Target, a Bacteroidota lipoprotein: MNWKLLLLFVSLAAFVSCGGGPKGDAEKLCDCGKEIVKLLNDNAPKADIEAKSDECDKLYDEFKDKYKDDADKKKEFKDALDACSEELEKEFEAAEEKYDVANN
Starting binder, a nanobody: QVQLVESGGGSVQAGGSLRLSCAASGTIISKIAMGWFRQAPGKEREGVAALNGYDGDAYYADSVKGRFTVSLDNAKNTVYLQMNSLKPEDTALYYCAARHFPWVVGVEPKDYRYWGQGTQVTVSA

Co-folded model of the target and the binder:
């Protein structure tokens, strides 16, 4: 097997698959949610937290629109988002509790 | 801390309607996901309906589709469950639940971190 041809196929498929897939997009949205958690943990002003939340909303709208006509990829996106968001919600809860103590 | 207060439960005859309300307070992030769950005696807690606080995207359990409607009043931070064509099988303690991650809508109890005390719904034959 020609290793140069194999590397070319793998590189092309990997770029297409990794660069825009439903799982990768879900991870990006979860990473955006982690940035909100970081702002909470850093005791950032509420306006900055809301601005980051609005930024994540725009990212969600983009991905929702991207998959609106492909039921299989839409399901894959939502399932991946469910998976990463479960642990993130625990982080949200802990960060919110800390934020409330610091600001009350 | 997010706090949830349910109201609107009661007794009604089969075929009747009830509207449950759940007011959320103590949110730092203004857009949260909220849902309704129920537990009948001797059964596991189950999801009924849930709503994305950002865009209003909603999920319904198959058993309530076409009969129940979830909605949100963002100005009051209040989620509603309009229950029509009620059946004795809908008898349960109904809970409101919430979580911070709003961009996916699901009805798995394990995904929700904040819970109300519940409001009883009783549907007689």

The site is a helical surface on the target. Greasy residues (L29, I36, L81, L88, F92) lie among many acids (D54, D57, D61, D82, E89, E93, E96) and a few lysines (K64, K78, K90). The nanobody meets it mainly with its three loops, CDR1, CDR2 and CDR3. Residues are numbered sequentially along each chain, not by an antibody scheme.

No binding has been measured here: structures and outcomes alike are computed predictions. Each mutant is compared with the working design, which at first is the nanobody above. A mutant that does better replaces it.

## G26S with D57H

Problem: G26 in CDR1 becomes serine, and D57 in CDR2 swaps its acid for histidine. Does the pair help?

Solution: No, computed binding goes down, and the working design stays. G26 only grazes the target's E96, and S26 has no steady contact. D57 lies near the target's Y60, K64 and K78, while H57 touches nothing steadily. Losing a negative charge beside two lysines may be part of the cost, but the two mutations can't be separated.

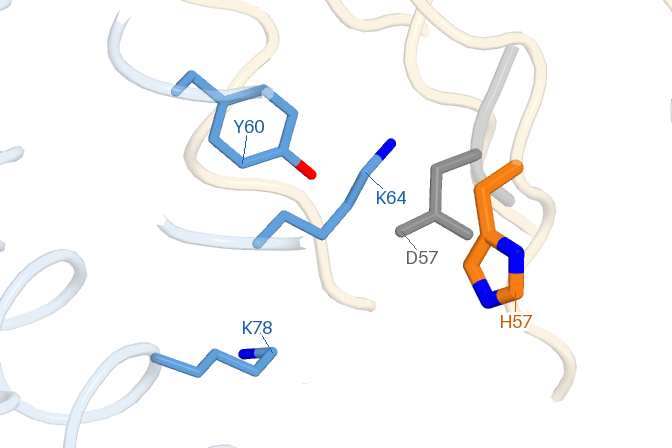
Close-up of D57H, with the old side chain in gray, the new one in orange and target residues Y60, K64 and K78 in blue. Only one of the repeated predictions is pictured each time, with dashes for its possible hydrogen bonds; the description keeps to bonds found in a majority of the models.

## S30I with V104L

Problem: Both mutations add greasy bulk, S30I in CDR1 and V104L in CDR3. Is there room for it?

Solution: The modelled interaction gets weaker, so neither mutation is kept. S30 hydrogen-bonds to the target's E50, through its backbone as well; I30 rests on S53 and F92 instead. L104 still reaches L81 but trades D82 for S85. The loss of polar contacts with E50 is a plausible reason, though V104L could share the blame.

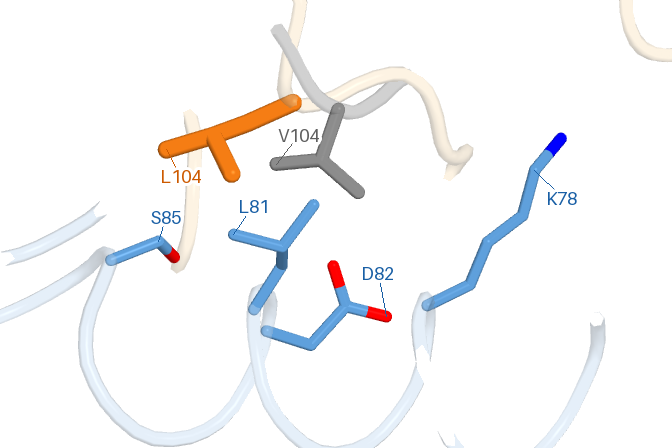
Close-up of V104L beside target residues K78, L81, D82 and S85.

## R99H

Problem: R99, in CDR3, sits near the target's acids. Can histidine, smaller and less reliably charged, stand in for it?

Solution: Computed binding goes down by a large margin, and the working design is unchanged. Yet R99 and H99 both lie against the target's E89, and the mutant even gains a backbone hydrogen bond from V105 to K78. The contacts do not explain so large a drop.

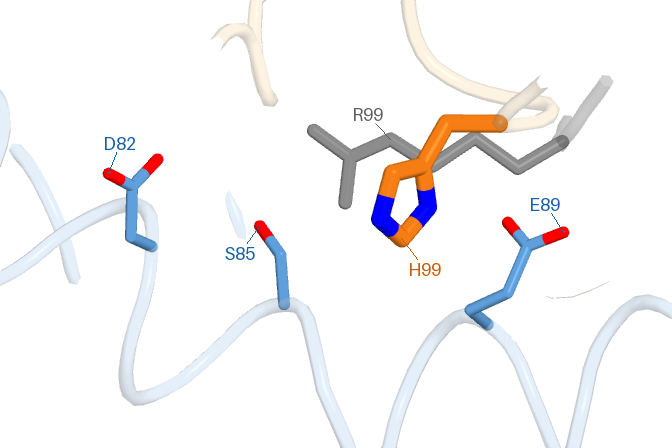
Close-up of R99H beside target residues D82, S85 and E89.

## R99I with R113T

Problem: Two CDR3 arginines go at once, R99 to isoleucine and R113 to threonine. Does the loop need their charge?

Solution: The mutant is set aside, as its computed binding goes down. I99 still sits against the target's E89. R113 starts with a salt bridge to E93 and contact with E89, whereas T113 only brushes both. The lost charge pairing probably matters, although this pair can't show which mutation does the harm.

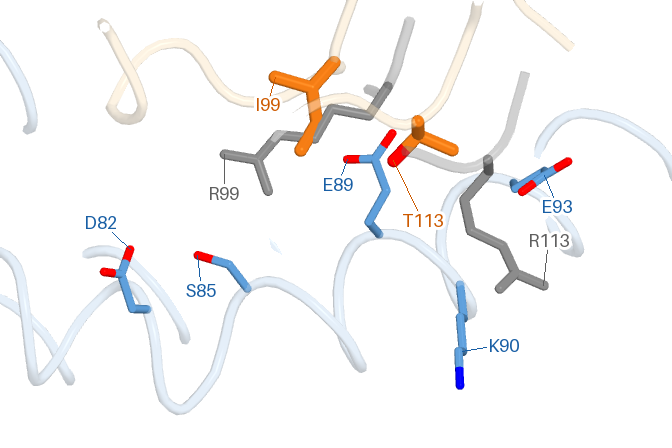
Close-up of R99I and R113T beside target residues D82, S85, E89, K90 and E93.

## W103S

Problem: W103 is a large aromatic residue in CDR3. What happens when a small, polar serine replaces it?

Solution: The modelled interaction gets much weaker, and tryptophan stays. W103 covers the target's L29, C56, Y60 and L81 and hydrogen-bonds to D57. S103 merely grazes D82 and S85. Serine is probably too small to fill the greasy patch. Elsewhere, K31 also loses its salt bridge to D54.

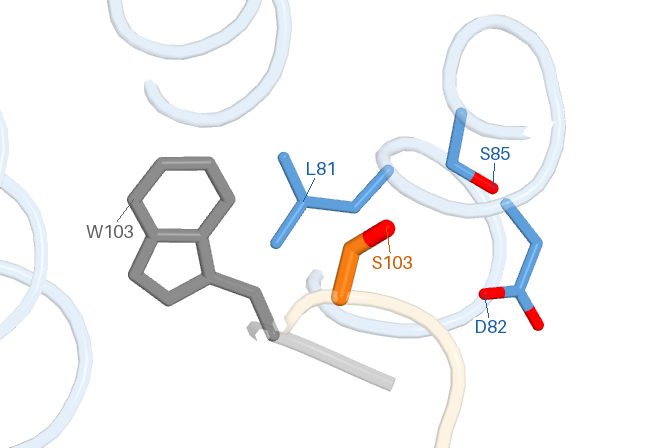
Close-up of W103S near target residues L81, D82 and S85, with the old binder laid onto the new pose.

## W103H

Problem: Histidine at the same CDR3 position is still aromatic, but smaller and more polar. Is that enough?

Solution: It isn't: computed binding goes down, and W103 remains in the working design. H103 has only light contact with the target's Y60, D82 and S85, and the hold on L29, C56 and L81 is gone. An aromatic ring alone seems insufficient here; size and greasiness likely count too. D55 also loses its salt bridge to K64.

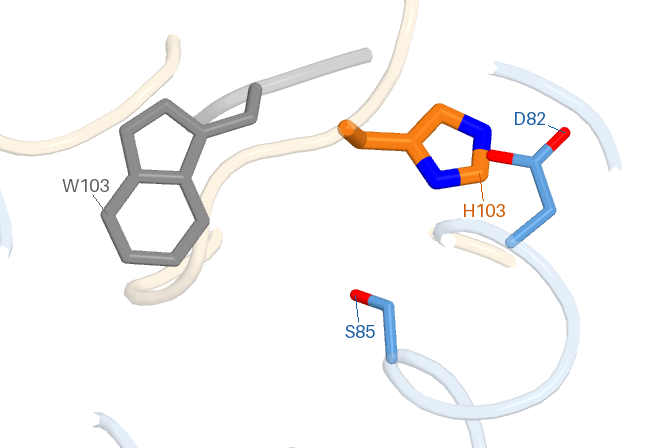
Close-up of W103H near target residues D82 and S85, with the old binder laid onto the new pose.

## F101E

Problem: F101, in CDR3, becomes glutamate. Can an acid work at this spot?

Solution: Computed binding goes down sharply, so F101 is retained. The phenylalanine sits against the target's L88 and F92. E101 keeps L88 and the backbone hydrogen bond to E89, but loses F92 and places its negative charge close to E89's. Repulsion between like charges, on top of the lost greasy contact, is the likely reason.

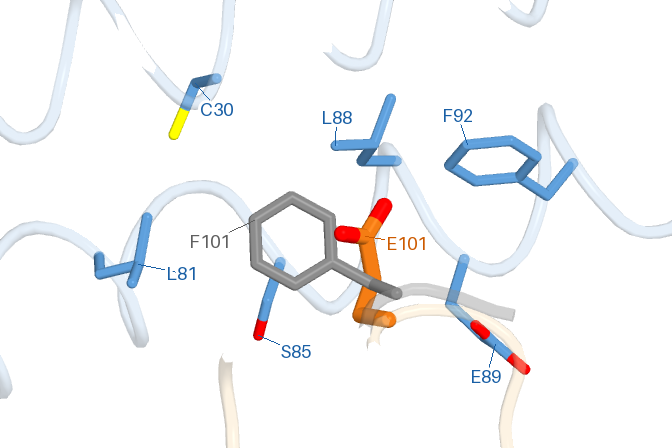
Close-up of F101E beside target residues C30, L81, S85, L88, E89 and F92.

## D111R

Problem: D111 is an acid in CDR3, and arginine reverses its charge. How does the target respond?

Solution: Computed binding goes up, and D111R enters the working design. D111 sits close to the target's E86, acid against acid. R111 instead forms salt bridges with D82 and E89 and hydrogen bonds to S85 and the backbone of D82, while resting on E86. A positive charge plausibly suits this acidic patch. The gain comes despite a lost hydrogen bond from Y114 to E96.

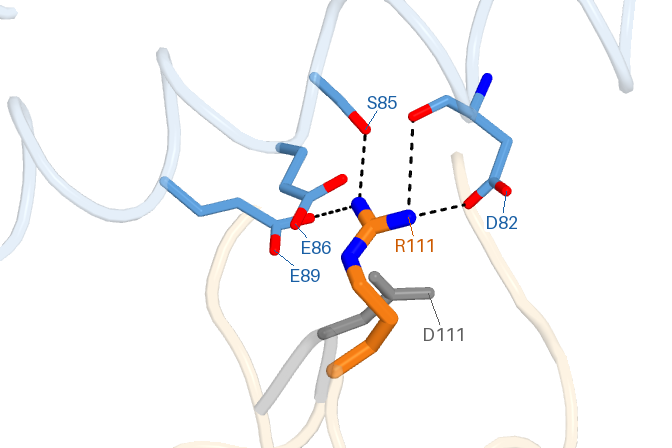
Close-up of D111R beside target residues D82, S85, E86 and E89.

## V104Y with R113G

Problem: In CDR3, V104 grows into tyrosine while R113 shrinks to glycine, which has no side chain. Is that a good exchange?

Solution: The modelled interaction gets weaker, and the working design, now carrying R111, stands. Y104 keeps the target's D82 but loses L81. R113 has a salt bridge to E93, though it also sits near the like-charged K90; G113 barely meets E93. Losing the charge pair is a likely cost, but V104Y may contribute.

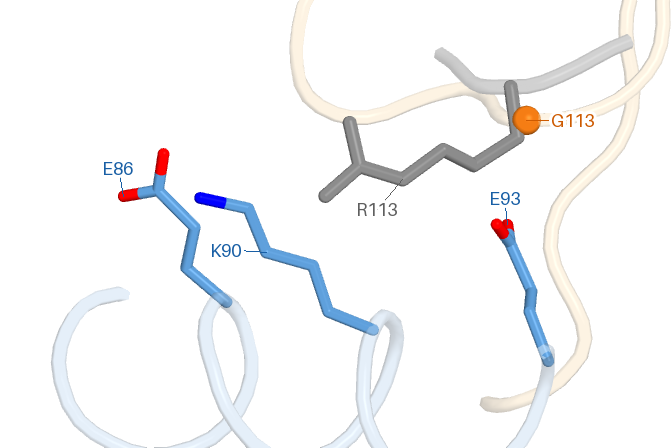
Close-up of R113G beside target residues E86, K90 and E93.

## N52W with F101V

Problem: N52 in CDR2 becomes a bulky tryptophan, and F101 in CDR3 is trimmed to valine. Can one offset the other?

Solution: Computed binding goes down heavily, and both mutations are dropped. N52 hydrogen-bonds to the target's Y60, but W52 finds no steady partner. V101 still meets L88, E89 and F92, yet loses G33. The binder also shifts in its modelled pose, and K31 loses its salt bridge to D54. With so much changing together, neither mutation can be singled out.

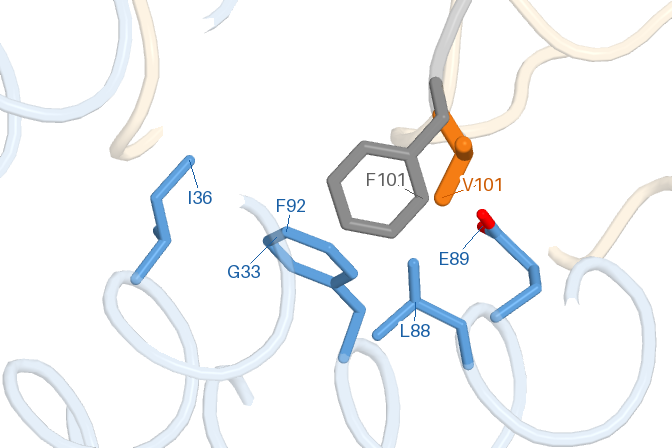
Close-up of F101V beside target residues G33, I36, L88, E89 and F92.

## W103D

Problem: W103 is tested again, this time as aspartate, small and negatively charged. Does the site accept it?

Solution: A large drop in computed binding follows, so tryptophan keeps its place. W103 covers the target's L29, C56 and Y60 and hydrogen-bonds to D57. D103 turns to L81, D82 and S85 in a shifted pose, with its charge close to that of D82. The clash of like charges and the loss of greasy surface both probably hurt.

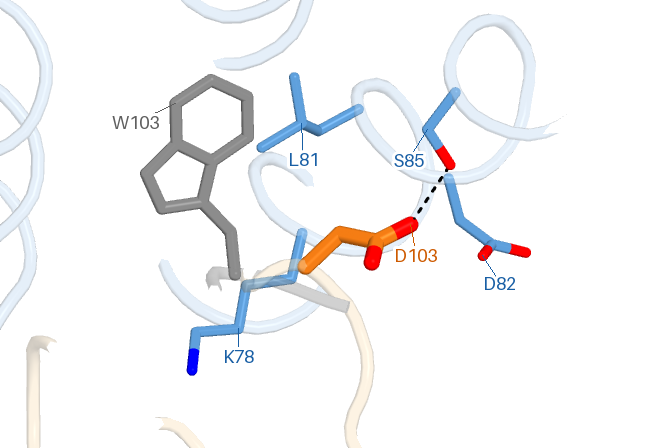
Close-up of W103D near target residues K78, L81, D82 and S85, with the old binder laid onto the new pose.

## Y54S with F101Y

Problem: Y54 in CDR2 shrinks to serine, and F101 in CDR3 gains a hydroxyl as tyrosine. What do the two do together?

Solution: The modelled interaction gets much weaker, and neither is carried forward. Y54 lies on the target's D57, Y60 and D61 and hydrogen-bonds to D61; S54 only skims them. Y101 keeps L88 and F92 but not G33 or E89. Serine's small size offers one likely reason, though the share due to F101Y is unknown.

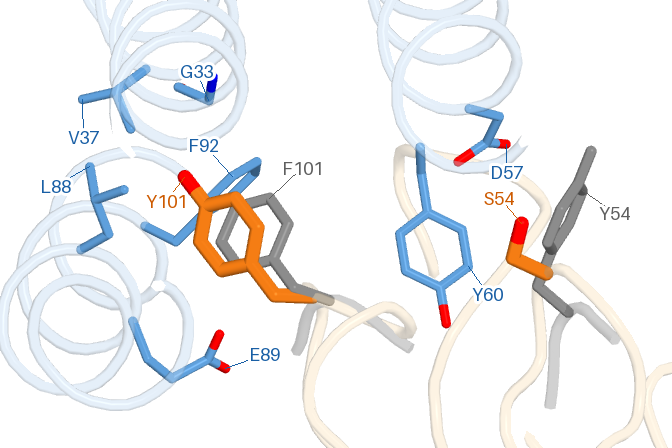
Close-up of Y54S and F101Y beside target residues G33, V37, D57, Y60, L88, E89 and F92.

## V104R

Problem: Does V104, in CDR3, benefit from arginine's length and charge, given the acids nearby?

Solution: Computed binding goes down by a wide margin, and valine stays. V104 touches the target's L81 and D82. R104 touches both, adds K78 and hydrogen-bonds to K78's backbone, so the local contacts grow. However, K31 loses its salt bridge to D54. Placing a positive charge beside K78 may be unfavorable, but the contacts don't fully account for the drop.

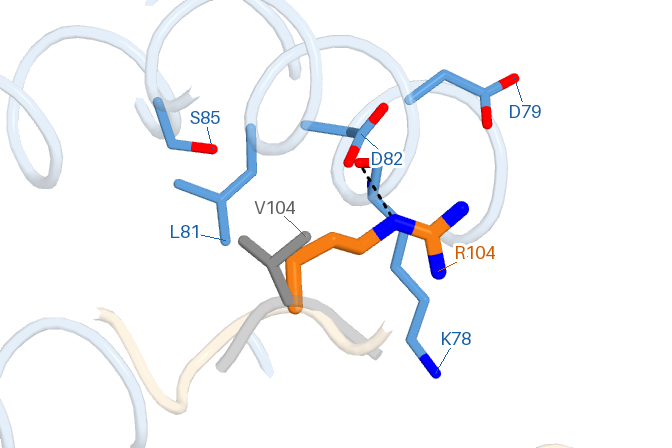
Close-up of V104R beside target residues K78, D79, L81, D82 and S85.

## R111Y

Problem: R111 in CDR3 becomes tyrosine, exchanging charge for an aromatic ring. Does the position need the charge?

Solution: It appears to, since computed binding goes down steeply and R111 is kept. The arginine has salt bridges to the target's D82 and E89 and a hydrogen bond to S85. Y111 rests on D82 and E86 without any of these. An uncharged ring can't replace a positive charge among acids, which is the likely reason. Y114 regains its hydrogen bond to E96, but that does not make up the difference.

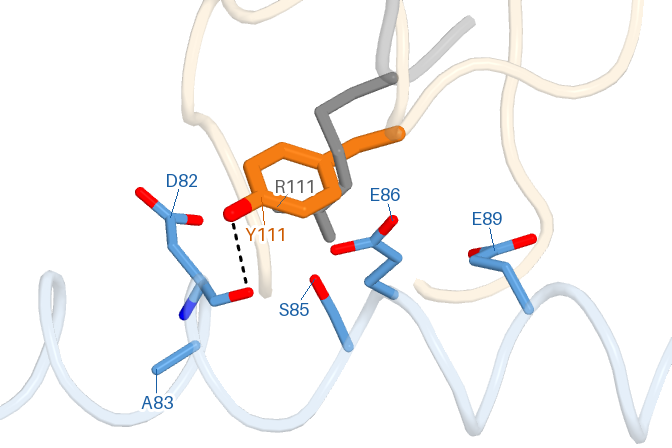
Close-up of R111Y beside target residues D82, A83, S85, E86 and E89.

## M34I with Y54H

Problem: M34 in CDR1 becomes isoleucine, and Y54 in CDR2 becomes histidine, a smaller ring. Can the interface absorb both?

Solution: Yes, computed binding goes up, and both mutations join the working design. H54 holds everything Y54 held: contact with the target's D57, Y60 and D61, and the hydrogen bond to D61. Residue 34 has no steady target contact before or after. Histidine may suit this acidic spot, but the contacts do not show where the gain comes from, or which mutation brings it.

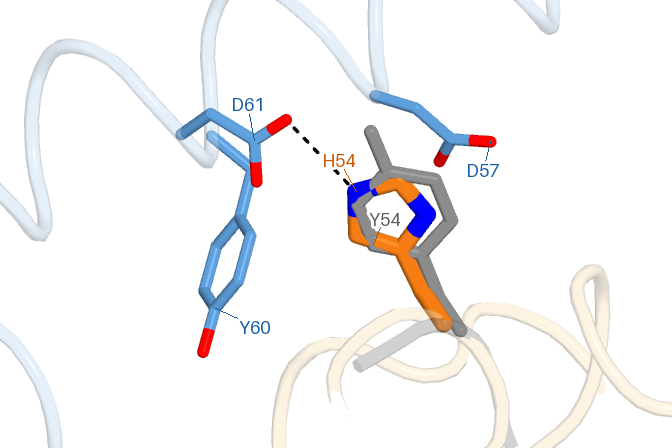
Close-up of Y54H beside target residues D57, Y60 and D61.

## R113S

Problem: R113, in CDR3, is now changed alone, to serine. Is a small polar group sufficient?

Solution: The modelled interaction gets weaker, and arginine stays. R113 forms a salt bridge with the target's E93. S113 gives that up for a hydrogen bond to E89. Serine has no charge to pair with the acid, which probably explains the loss.

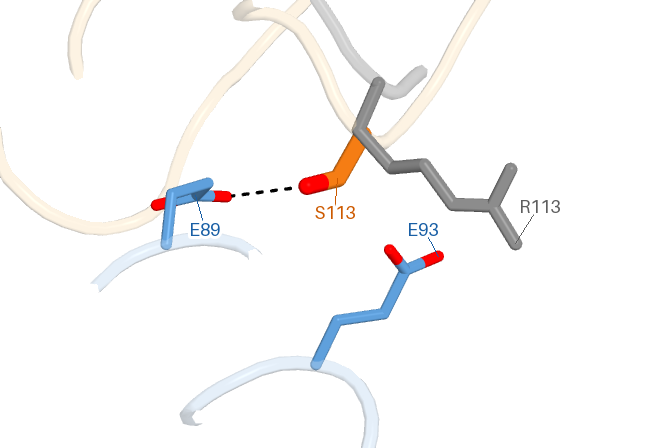
Close-up of R113S beside target residues E89 and E93.

## R99A

Problem: R99 in CDR3 is cut back to alanine, removing both length and charge. What is lost?

Solution: Little, it seems: computed binding goes up, and R99A joins the working design. Both R99 and A99 only graze the target's E89. Around them, H100 settles against E89 and W103 gains a hydrogen bond to S85, while the one from W103 to D57 disappears. Arginine was apparently contributing little here, but these mixed changes don't explain the gain.

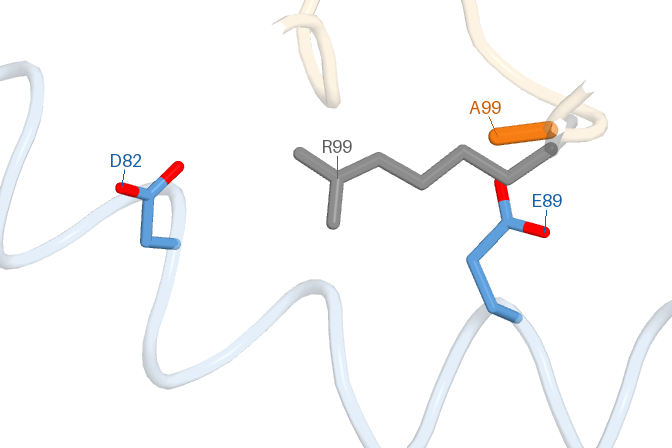
Close-up of R99A beside target residues D82 and E89.

## F101P

Problem: F101 in CDR3 becomes proline, which is greasy but smaller and has no aromatic ring. Will it serve?

Solution: Computed binding goes down greatly, and phenylalanine remains. F101 meets the target's G33, L88, E89 and F92 and makes a backbone hydrogen bond to E89. P101 keeps only L88 and F92. Proline's backbone has no NH to offer, and its side chain is smaller; either could contribute.

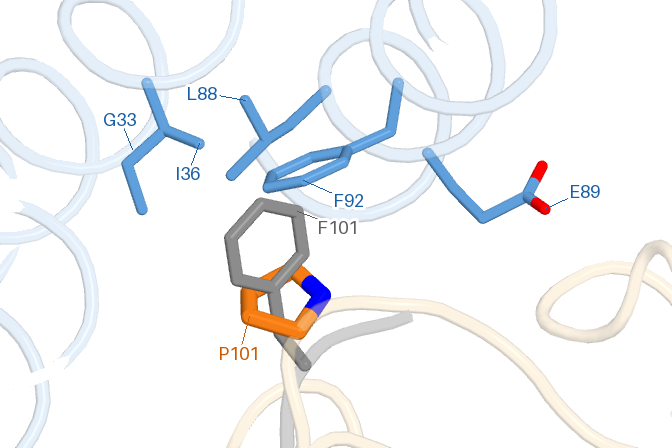
Close-up of F101P beside target residues G33, I36, L88, E89 and F92.

## The final design

The best design overall is the last working design, which carries M34I, Y54H, R99A and D111R. Its computed binding is far better than that of the starting nanobody.

Final nanobody: QVQLVESGGGSVQAGGSLRLSCAASGTIISKIAIGWFRQAPGKEREGVAALNGHDGDAYYADSVKGRFTVSLDNAKNTVYLQMNSLKPEDTALYYCAAAHFPWVVGVEPKRYRYWGQGTQVTVSA

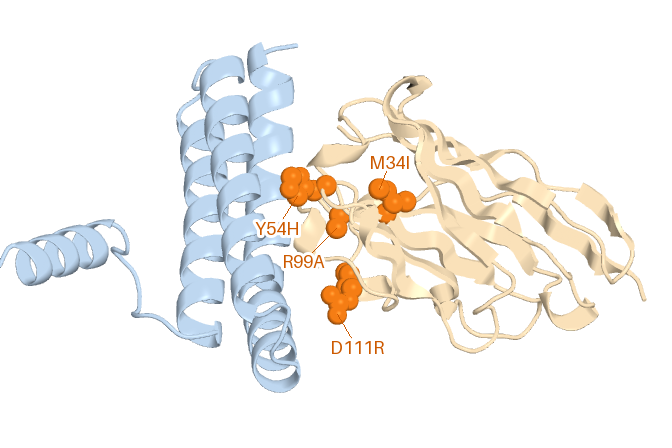
The whole final complex, with the target in pale blue, the binder in pale orange and the side chains that differ from the start as orange spheres.

## What this target wants from a binder

The predictions favor a CDR3 that combines greasy bulk with well-placed positive charge. At 103, keep tryptophan over the target's L29, C56, Y60 and L81; serine, histidine and aspartate all do worse. At 101, keep phenylalanine against G33, L88 and F92. Glutamate and proline fail clearly on their own, while valine and tyrosine fail only in company with other mutations.

Charge matters by position. Arginine at 111 suits the acids D82 and E89, and both aspartate and tyrosine are worse there. Arginine at 113 pairs with E93: serine alone weakens the prediction, and threonine and glycine agree, though each came with a second mutation. Position 99 is different. Alanine is favored in the later design, histidine did badly in the start, and the contacts don't say why.

Valine is the best choice tried at 104. Arginine is clearly worse, while leucine and tyrosine were tested only in pairs. In CDR2, a ring at 54 that reaches D57, Y60 and D61 looks useful, and histidine is acceptable, but serine's failure there is tangled with F101Y.

Above all, the predictions advise against placing acids next to the target's acids, or small polar residues where the greasy patch needs covering.